Tuning an antibody Fv against a DUF5655 protein

The target is a DUF5655 domain-containing protein from Spirochaetia.

Target sequence: MDIQTFFASFPESYKIYLVVNEVIDALGPSVVQITTSQIRYTASHHFAYLWIPGRYQKGRVAPLVLSIPLPYVDATVEWKEVVEVSPKVFMHHKELWTSSDLDHRLVHILRSSYAQ

Starting Fv, with each chain numbered sequentially: VH: DVQLQESGPSLVKPSQTLSLTCSVTGDSSNLPRWSWIRKFPGNRLEYMGYVIGDHLPFYNPSLKSRISITRDTSKNQYYLDLNSVTTEDTATYYCANGPLDYWGQGTLVTVSA VL: DIVLTQSPATLSVTPGNSVSLSCRASQSVSIALHWYQQKSHESPRLLIKYASELESGIPSRFRGRGRGTRFRLSINSVETEDFGMYFCQQRFGLHYTFGGGTKLEIK

Co-folded model of the target and the binder:
Amino acid sequence: MDIQTFFASFPESYKIYLVVNEVIDALGPSVVQITTSQIRYTASHHFAYLWIPGRYQKGRVAPLVLSIPLPYVDATVEWKEVVEVSPKVFMHHKELWTSSDLDHRLVHILRSSYAQ
Amino acid sequence: DVQLQESGPSLVKPSQTLSLTCSVTGDSSNLPRWSWIRKFPGNRLEYMGYVIGDHLPFYNPSLKSRISITRDTSKNQYYLDLNSVTTEDTATYYCANGPLDYWGQGTLVTVSA
Amino acid sequence: DIVLTQSPATLSVTPGNSVSLSCRASQSVSIALHWYQQKSHESPRLLIKYASELESGIPSRFRGRGRGTRFRLSINSVETEDFGMYFCQQRFGLHYTFGGGTKLEIK
Repeated sequence: MDIQTFFASFPESYKIYLVVNEVIDALGPSVVQITTSQIRYTASHHFAYLWIPGRYQKGRVAPLVLSIPLPYVDATVEWKEVVEVSPKVFMHHKELWTSSDLDHRLVHILRSSYAQ
Repeated sequence: DVQLQESGPSLVKPSQTLSLTCSVTGDSSNLPRWSWIRKFPGNRLEYMGYVIGDHLPFYNPSLKSRISITRDTSKNQYYLDLNSVTTEDTATYYCANGPLDYWGQGTLVTVSA
Repeated sequence: DIVLTQSPATLSVTPGNSVSLSCRASQSVSIALHWYQQKSHESPRLLIKYASELESGIPSRFRGRGRGTRFRLSINSVETEDFGMYFCQQRFGLHYTFGGGTKLEIK
């Protein structure tokens, strides 16, 4: 599956994705894998995920969610949810309503995950 | 199918602010990273900084006290402001887009009394 | 800052011969190392991205290799249009730098 197909019915999600993708590209090299449900970014480990809530939920939902695995629970960003998905792996979910929701604090966290 | 053009003064006096404009034509809706690069006499290139979207600037640490890169989406323009210039800021200044696939033509700025 | 050291500073070559240009990084940049060509009175042109990926429209006589801290750009059978400046550039860790350049000139 390619990027255009993933976002075909979700133009507002695509606009936000472009900014997130540029920040991830700015961190350094990564491999991108796209399924019907998500975009996964991999460097030394899987460090970031993007998915579209509107694909699964009706009503007013965020256009895009950025999910970041960390070995600790971050308290500096206001997360939608933090879930321990395996021992000492905490998935941090951030709703992105606009590209401005990706701020320097969130970029710092993303860089931290990338570097693990 | 994006084109970039730098514009601004070719001569600036020491201690003044160097202000340059990058005008963008073509479809820029998919191009969220905008950069300024300069080339000194003697062929040295310096990445001055870039902005992602319209709100995430990343500046060269050697310039961070003097540099500002901003965007005006209504005019399809990006701006460089470099404060307190000296003769060492004499260079050809380029704007560039995305992962540096497109470059402007460059504009020579001379800093002298 | 990640410092990129290019060598040699100047490389003189007779057209038809092959050359290799070196770029060393002060710390690992993985494969986030790119090569640019700049001819007199022109803007820089991207040749190689991510150490080894040839940019669309660039002749196959250009080849990049390397990872980590050591990178090379090779030009097989140099043509007269290849003379000019060559720069490596790293895009790792949000702060980007260029090497000092190698001038490729006719012998």

All structures and outcomes here are a model's predictions, and none has been verified by measurement.

The first mutant makes two changes in CDR-H2, H:G53->L and H:P57->H (H: and L: mark the binder's heavy and light chains, and target residues have no prefix). The glycine has no consistent partner, and the proline grazes H104. With these changes, predicted binding comes out about equal to the starting design, which remains the running best. The leucine rests against V19 and the histidine makes a backbone hydrogen bond to H104, but H:H55 stops packing against S99, so gains and losses may cancel.

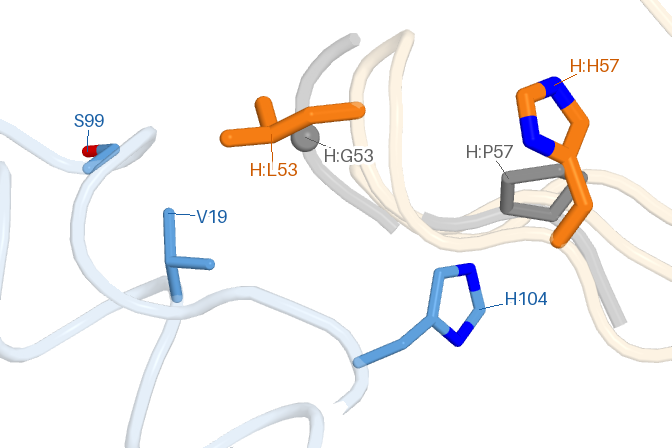
H:G53->L and H:P57->H near V19, S99 and H104, with old side chains gray, new ones orange and target residues blue. Dashes in these pictures mark polar contacts in a single prediction; the text counts only contacts that most of the models share.

Next come H:F58->L and L:G93->Y. The phenylalanine lies against H104 and V107, while the CDR-L3 glycine uses its backbone to hydrogen-bond with R111 and the backbone of L27. If these changes were made, binding would probably be severely compromised. The model cannot place this mutant reliably. A tyrosine may crowd the close backbone approach, or the leucine may cover too little surface.

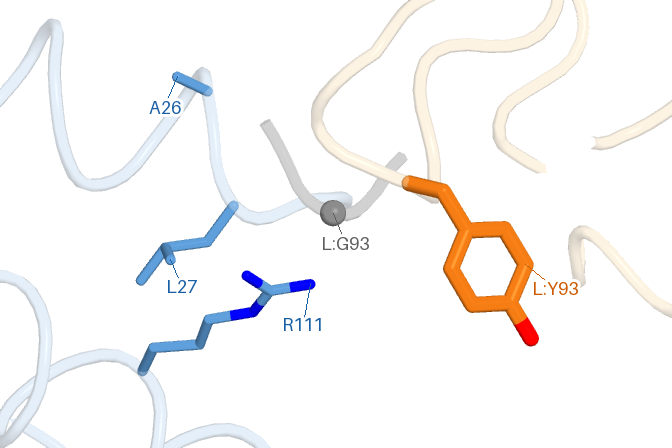
L:G93->Y overlaid on the running best's pose, beside A26, L27 and R111.

Another mutant pairs H:L56->F with L:F92->Y. The leucine sits among L102, D103, H104 and V107, and the phenylalanine touches P29 and Y114. Set against the running best, the prediction is far worse. No dependable structure emerges, so the cause is uncertain, though a rigid ring may fit poorly in the leucine's space.

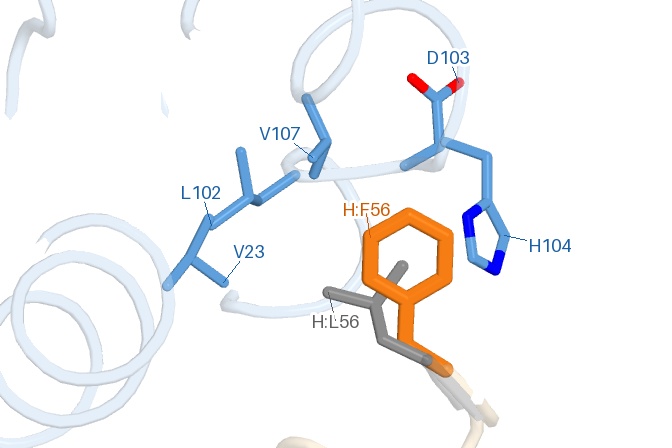
H:L56->F overlaid on the running best's pose, among L102, D103, H104 and V107.

H:Y50->R is then combined with L:F92->Y. The heavy-chain tyrosine only brushes A26, while L:F92 meets P29 and Y114. Per the model, binding moves sharply downward from the running best. There are no trustworthy new contacts to inspect. Arginine could disturb the support beneath the binding loops, but the two changes cannot be separated here.

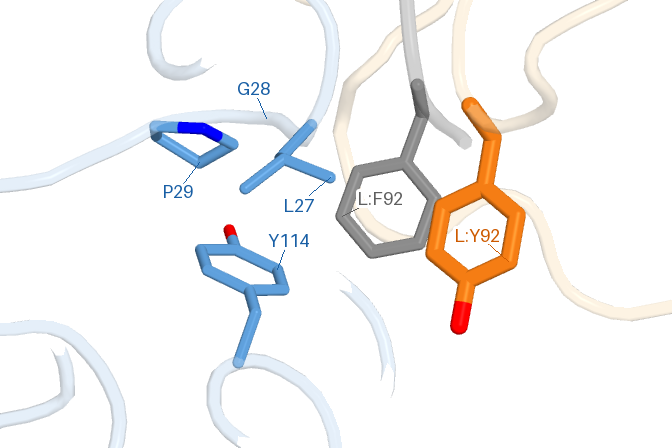
L:F92->Y beside L27, G28, P29 and Y114.

The following mutant carries H:N30->T and L:G93->F. The CDR-H1 asparagine lightly touches Y14 and L18, and the glycine bonds to L27 and R111. Versus the running best, this pair is predicted to bind far worse, and its position on the target is unresolved. Both mutants with a ring at L:93 fare badly, suggesting a need for glycine's small size or flexibility, although each carries a second change.

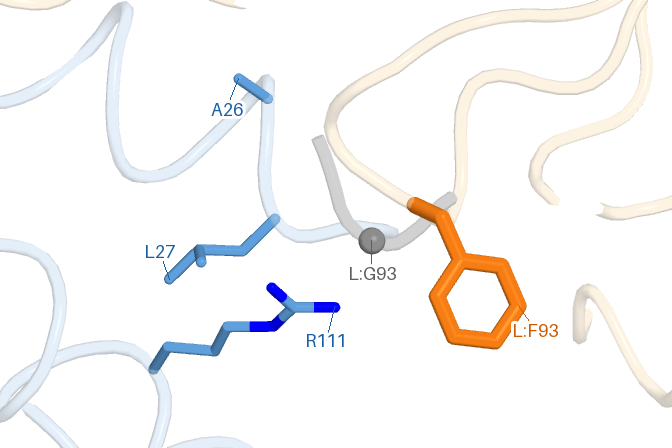
L:G93->F overlaid on the running best's pose, beside A26, L27 and R111.

Now consider H:P32->T with L:L94->I. The proline contacts E22, while the leucine nestles against A26 and L27 and shares a backbone hydrogen bond with A26. For this pair, predicted binding goes down steeply from the running best, with no reliable pose. Losing proline may loosen CDR-H1, and isoleucine, which branches closer to the backbone than leucine, may distort CDR-L3.

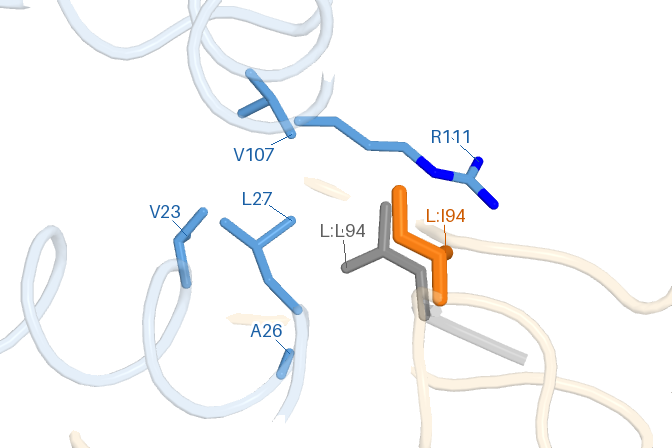
L:L94->I among V23, A26, L27, V107 and R111.

H:I52->F and L:L94->V replace an isoleucine lying against E22 and V23 and the leucine that meets A26 and L27. With these changes, modelled binding comes out much weaker than for the running best, and the complex is uncertain. Valine shares isoleucine's early branching, so L:94 may have the same difficulty as before. The larger ring at H:52 could also be responsible.

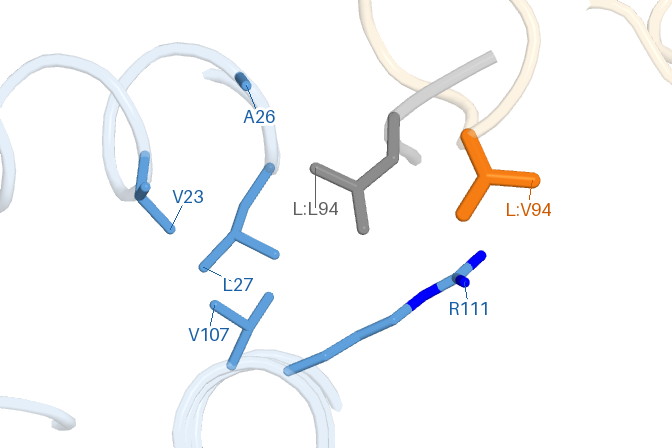
L:L94->V overlaid on the running best's pose, near A26, L27 and R111.

The next mutant alters two neighbors, H:I52->F and H:G53->D. The isoleucine touches E22 and V23, and the glycine has no lasting contact. If both changes were made, binding would probably fall far below the running best. The model settles on no clear arrangement. The ring may crowd the target helix, and aspartate may pay a price for shedding water near hydrophobic V19.

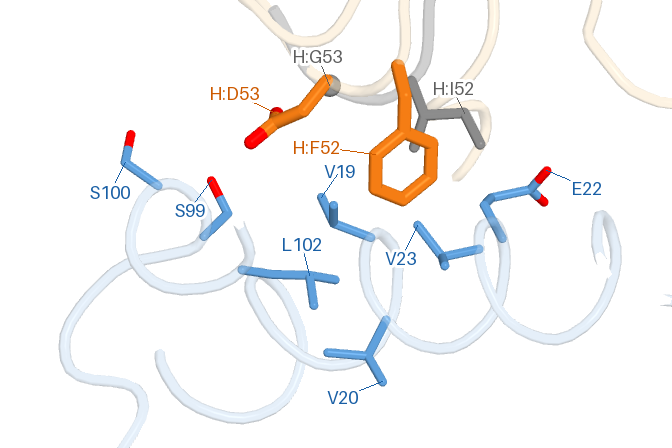
H:I52->F and H:G53->D overlaid on the running best's pose, near V19, E22, V23 and S99.

H:I52->K comes with L:F92->L, changing the residues that meet E22 and V23 on one side and P29 and Y114 on the other. The computed result is far worse than the running best. The Fv adopts a different pose, with the lysine forming a salt bridge to E81 and the leucine skimming Q38, R40 and Y49. That salt bridge lies outside the original site, which may disfavor a charge beside V23 or the loss of a ring beside Y114.

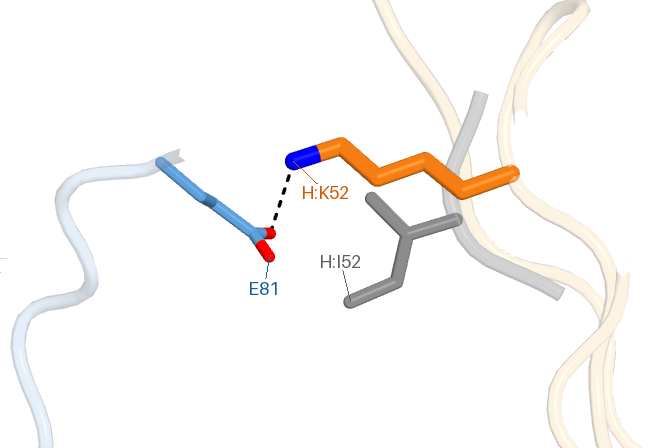
H:I52->K beside E81, with the earlier binder overlaid on the mutant's pose.

H:G53->A and H:L56->F change the glycine that lacks a steady partner and the leucine among L102, D103, H104 and V107. Per the model, binding drops a long way relative to the running best, and no convincing pose is found. H:L56->F has now appeared in two poor mutants, making it the likelier culprit, though it has not been tested alone.

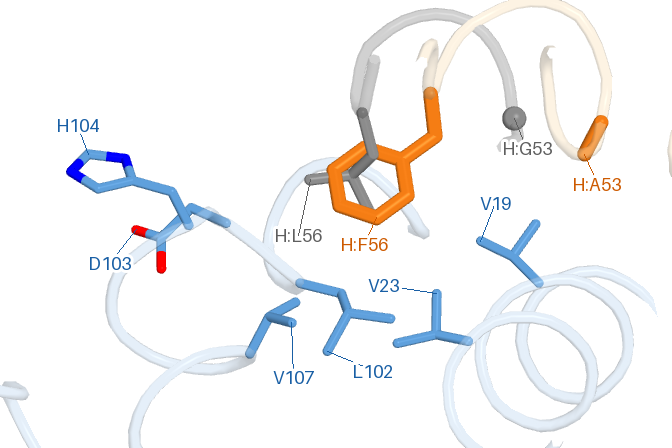
H:G53->A and H:L56->F near V19, V23, L102, H104 and V107.

Another pairing is H:L56->D with L:I31->L. The heavy-chain leucine occupies the patch around H104 and V107, and the CDR-L1 isoleucine leans on P29. Versus the running best, the mutant is expected to bind much worse. Its contacts cannot be read with confidence, but aspartate would put a negative charge on a partly hydrophobic surface near D103, a plausible penalty.

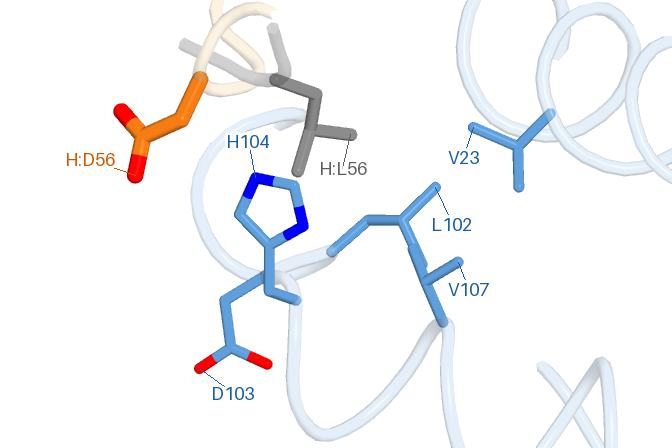
H:L56->D overlaid on the running best's pose, among L102, D103, H104 and V107.

H:L56->W and H:P57->G replace that same leucine by H104 and V107 and the proline that grazes H104. Here predicted binding goes down heavily from the running best, again without a settled pose. Tryptophan may be too bulky, and exchanging proline for glycine may leave CDR-H2 too flexible.

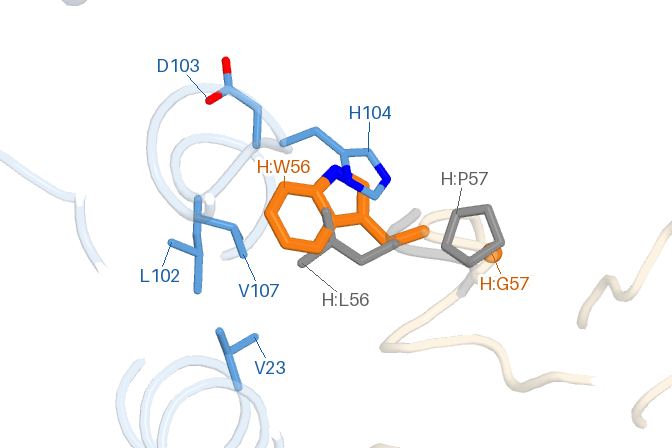
H:L56->W and H:P57->G overlaid on the running best's pose, near L102, H104 and V107.

The next combination is H:G53->A with L:F92->Y. The glycine has no regular contact, and the phenylalanine touches P29 and Y114. With these changes, predicted binding comes out stronger than for the running best, and both are carried forward. Alanine reaches V19, while tyrosine keeps Y114 but no longer packs against P29. The added methyl may fill a small hydrophobic gap, though neither change can take sole credit. Since both appeared in poor mutants, those losses probably owe more to their partners, H:L56->F and H:Y50->R.

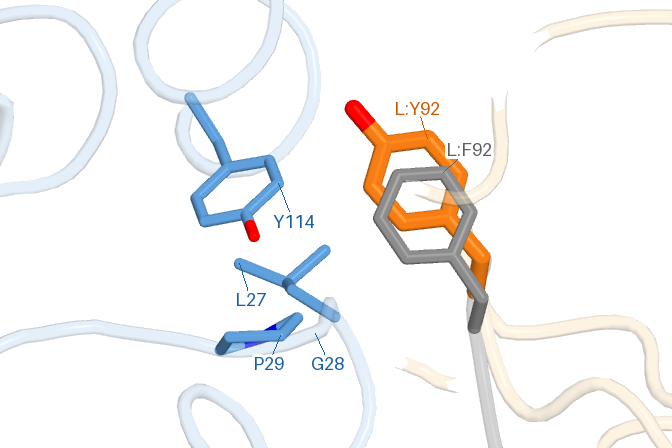
L:F92->Y with L27, G28, P29 and Y114.

On this new running best come H:L31->I and H:H55->Y. The leucine contacts L18 and V19. The histidine lies against S99 and S100 and hydrogen-bonds to the backbones of S99 and L102. If these changes were made, binding would probably be improved, so both join the running best. Isoleucine retains L18 and V19 and adds E22. Tyrosine preserves the hydrogen bonds and packs against V19 and S100. Elsewhere, L:L94 gains R111, while H:Y50 loses its packing with A26 and H:L56 with L102. Fuller coverage of the helix around V19 may explain the pair's advantage.

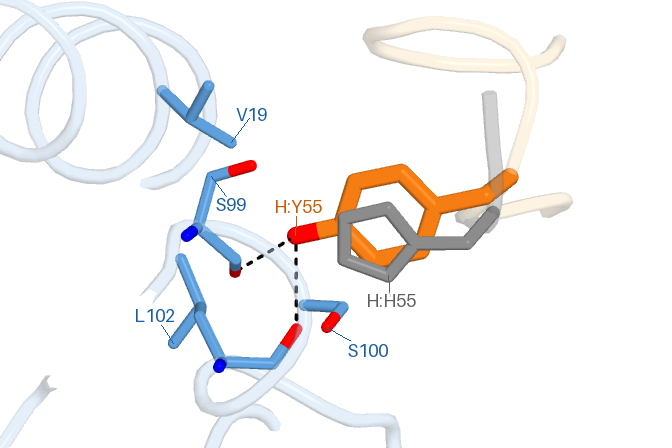
H:H55->Y beside V19, S99, S100 and L102.

H:I31->M and H:L56->I then replace the isoleucine on L18, V19 and E22 and the leucine on D103, H104 and V107. Compared with the running best, the prediction is far worse, and neither change is kept. With no reliable pose, contacts cannot explain the loss. Flexible methionine may fit the helix less snugly, or H:56 may need leucine's particular shape.

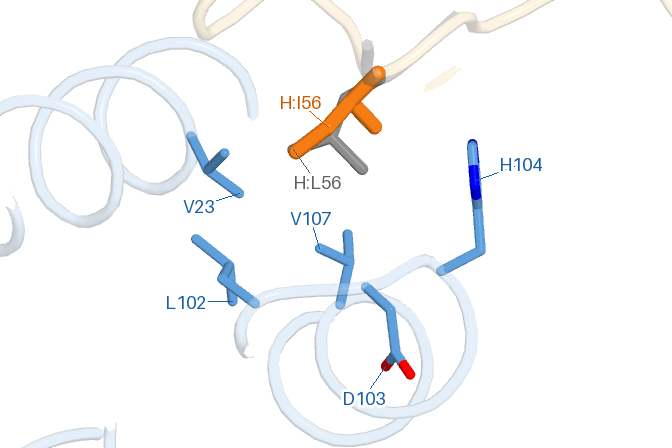
H:L56->I overlaid on the running best's pose, near D103, H104 and V107.

The best design overall carries H:L31->I, H:G53->A, H:H55->Y and L:F92->Y. It is predicted to bind far better than the start, with a confidently modelled interface.

Final Fv: VH: DVQLQESGPSLVKPSQTLSLTCSVTGDSSNIPRWSWIRKFPGNRLEYMGYVIADYLPFYNPSLKSRISITRDTSKNQYYLDLNSVTTEDTATYYCANGPLDYWGQGTLVTVSA VL: DIVLTQSPATLSVTPGNSVSLSCRASQSVSIALHWYQQKSHESPRLLIKYASELESGIPSRFRGRGRGTRFRLSINSVETEDFGMYFCQQRYGLHYTFGGGTKLEIK

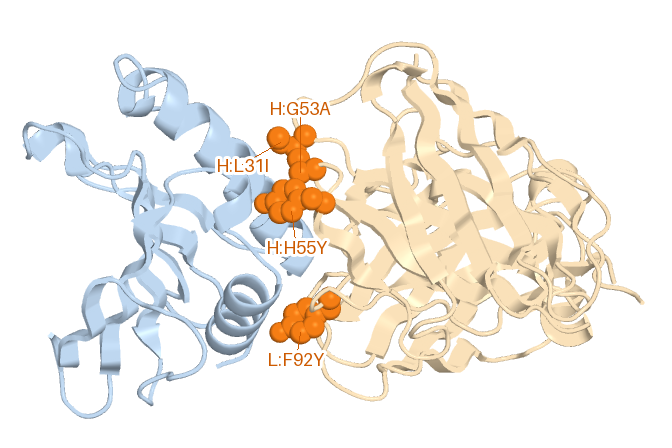
The final complex, with the target pale blue, the binder pale orange and the side chains changed from the start as orange spheres.

The predictions favor closely fitted hydrophobic side chains along the target helix from L18 to V23: isoleucine at H:31 and H:52, and alanine at H:53. Beside them, H:R33 supplies a positive charge for salt bridges with E22 and D25. Tyrosine at H:55 covers V19 while bonding to the backbones of S99 and L102, and H:L56, H:P57 and H:F58 cover the patch formed by D103, H104 and V107.

On the light chain, the favored arrangement has tyrosine at L:92 against Y114, glycine at L:93 bonding to the L27 backbone, and leucine at L:94 against A26, L27 and R111. L:Y96 bonds to the A26 backbone, while L:I31, L:A32 and L:Y50 surround P29.

Because every mutant carries two changes, the warnings are inferences. The predictions argue against rings at L:93, early-branching side chains at L:94, a ring or a positive charge at H:52, arginine at H:50, and aromatic, acidic or differently branched replacements for H:L56. They favor preserving those fits while adding uncharged contact around V19.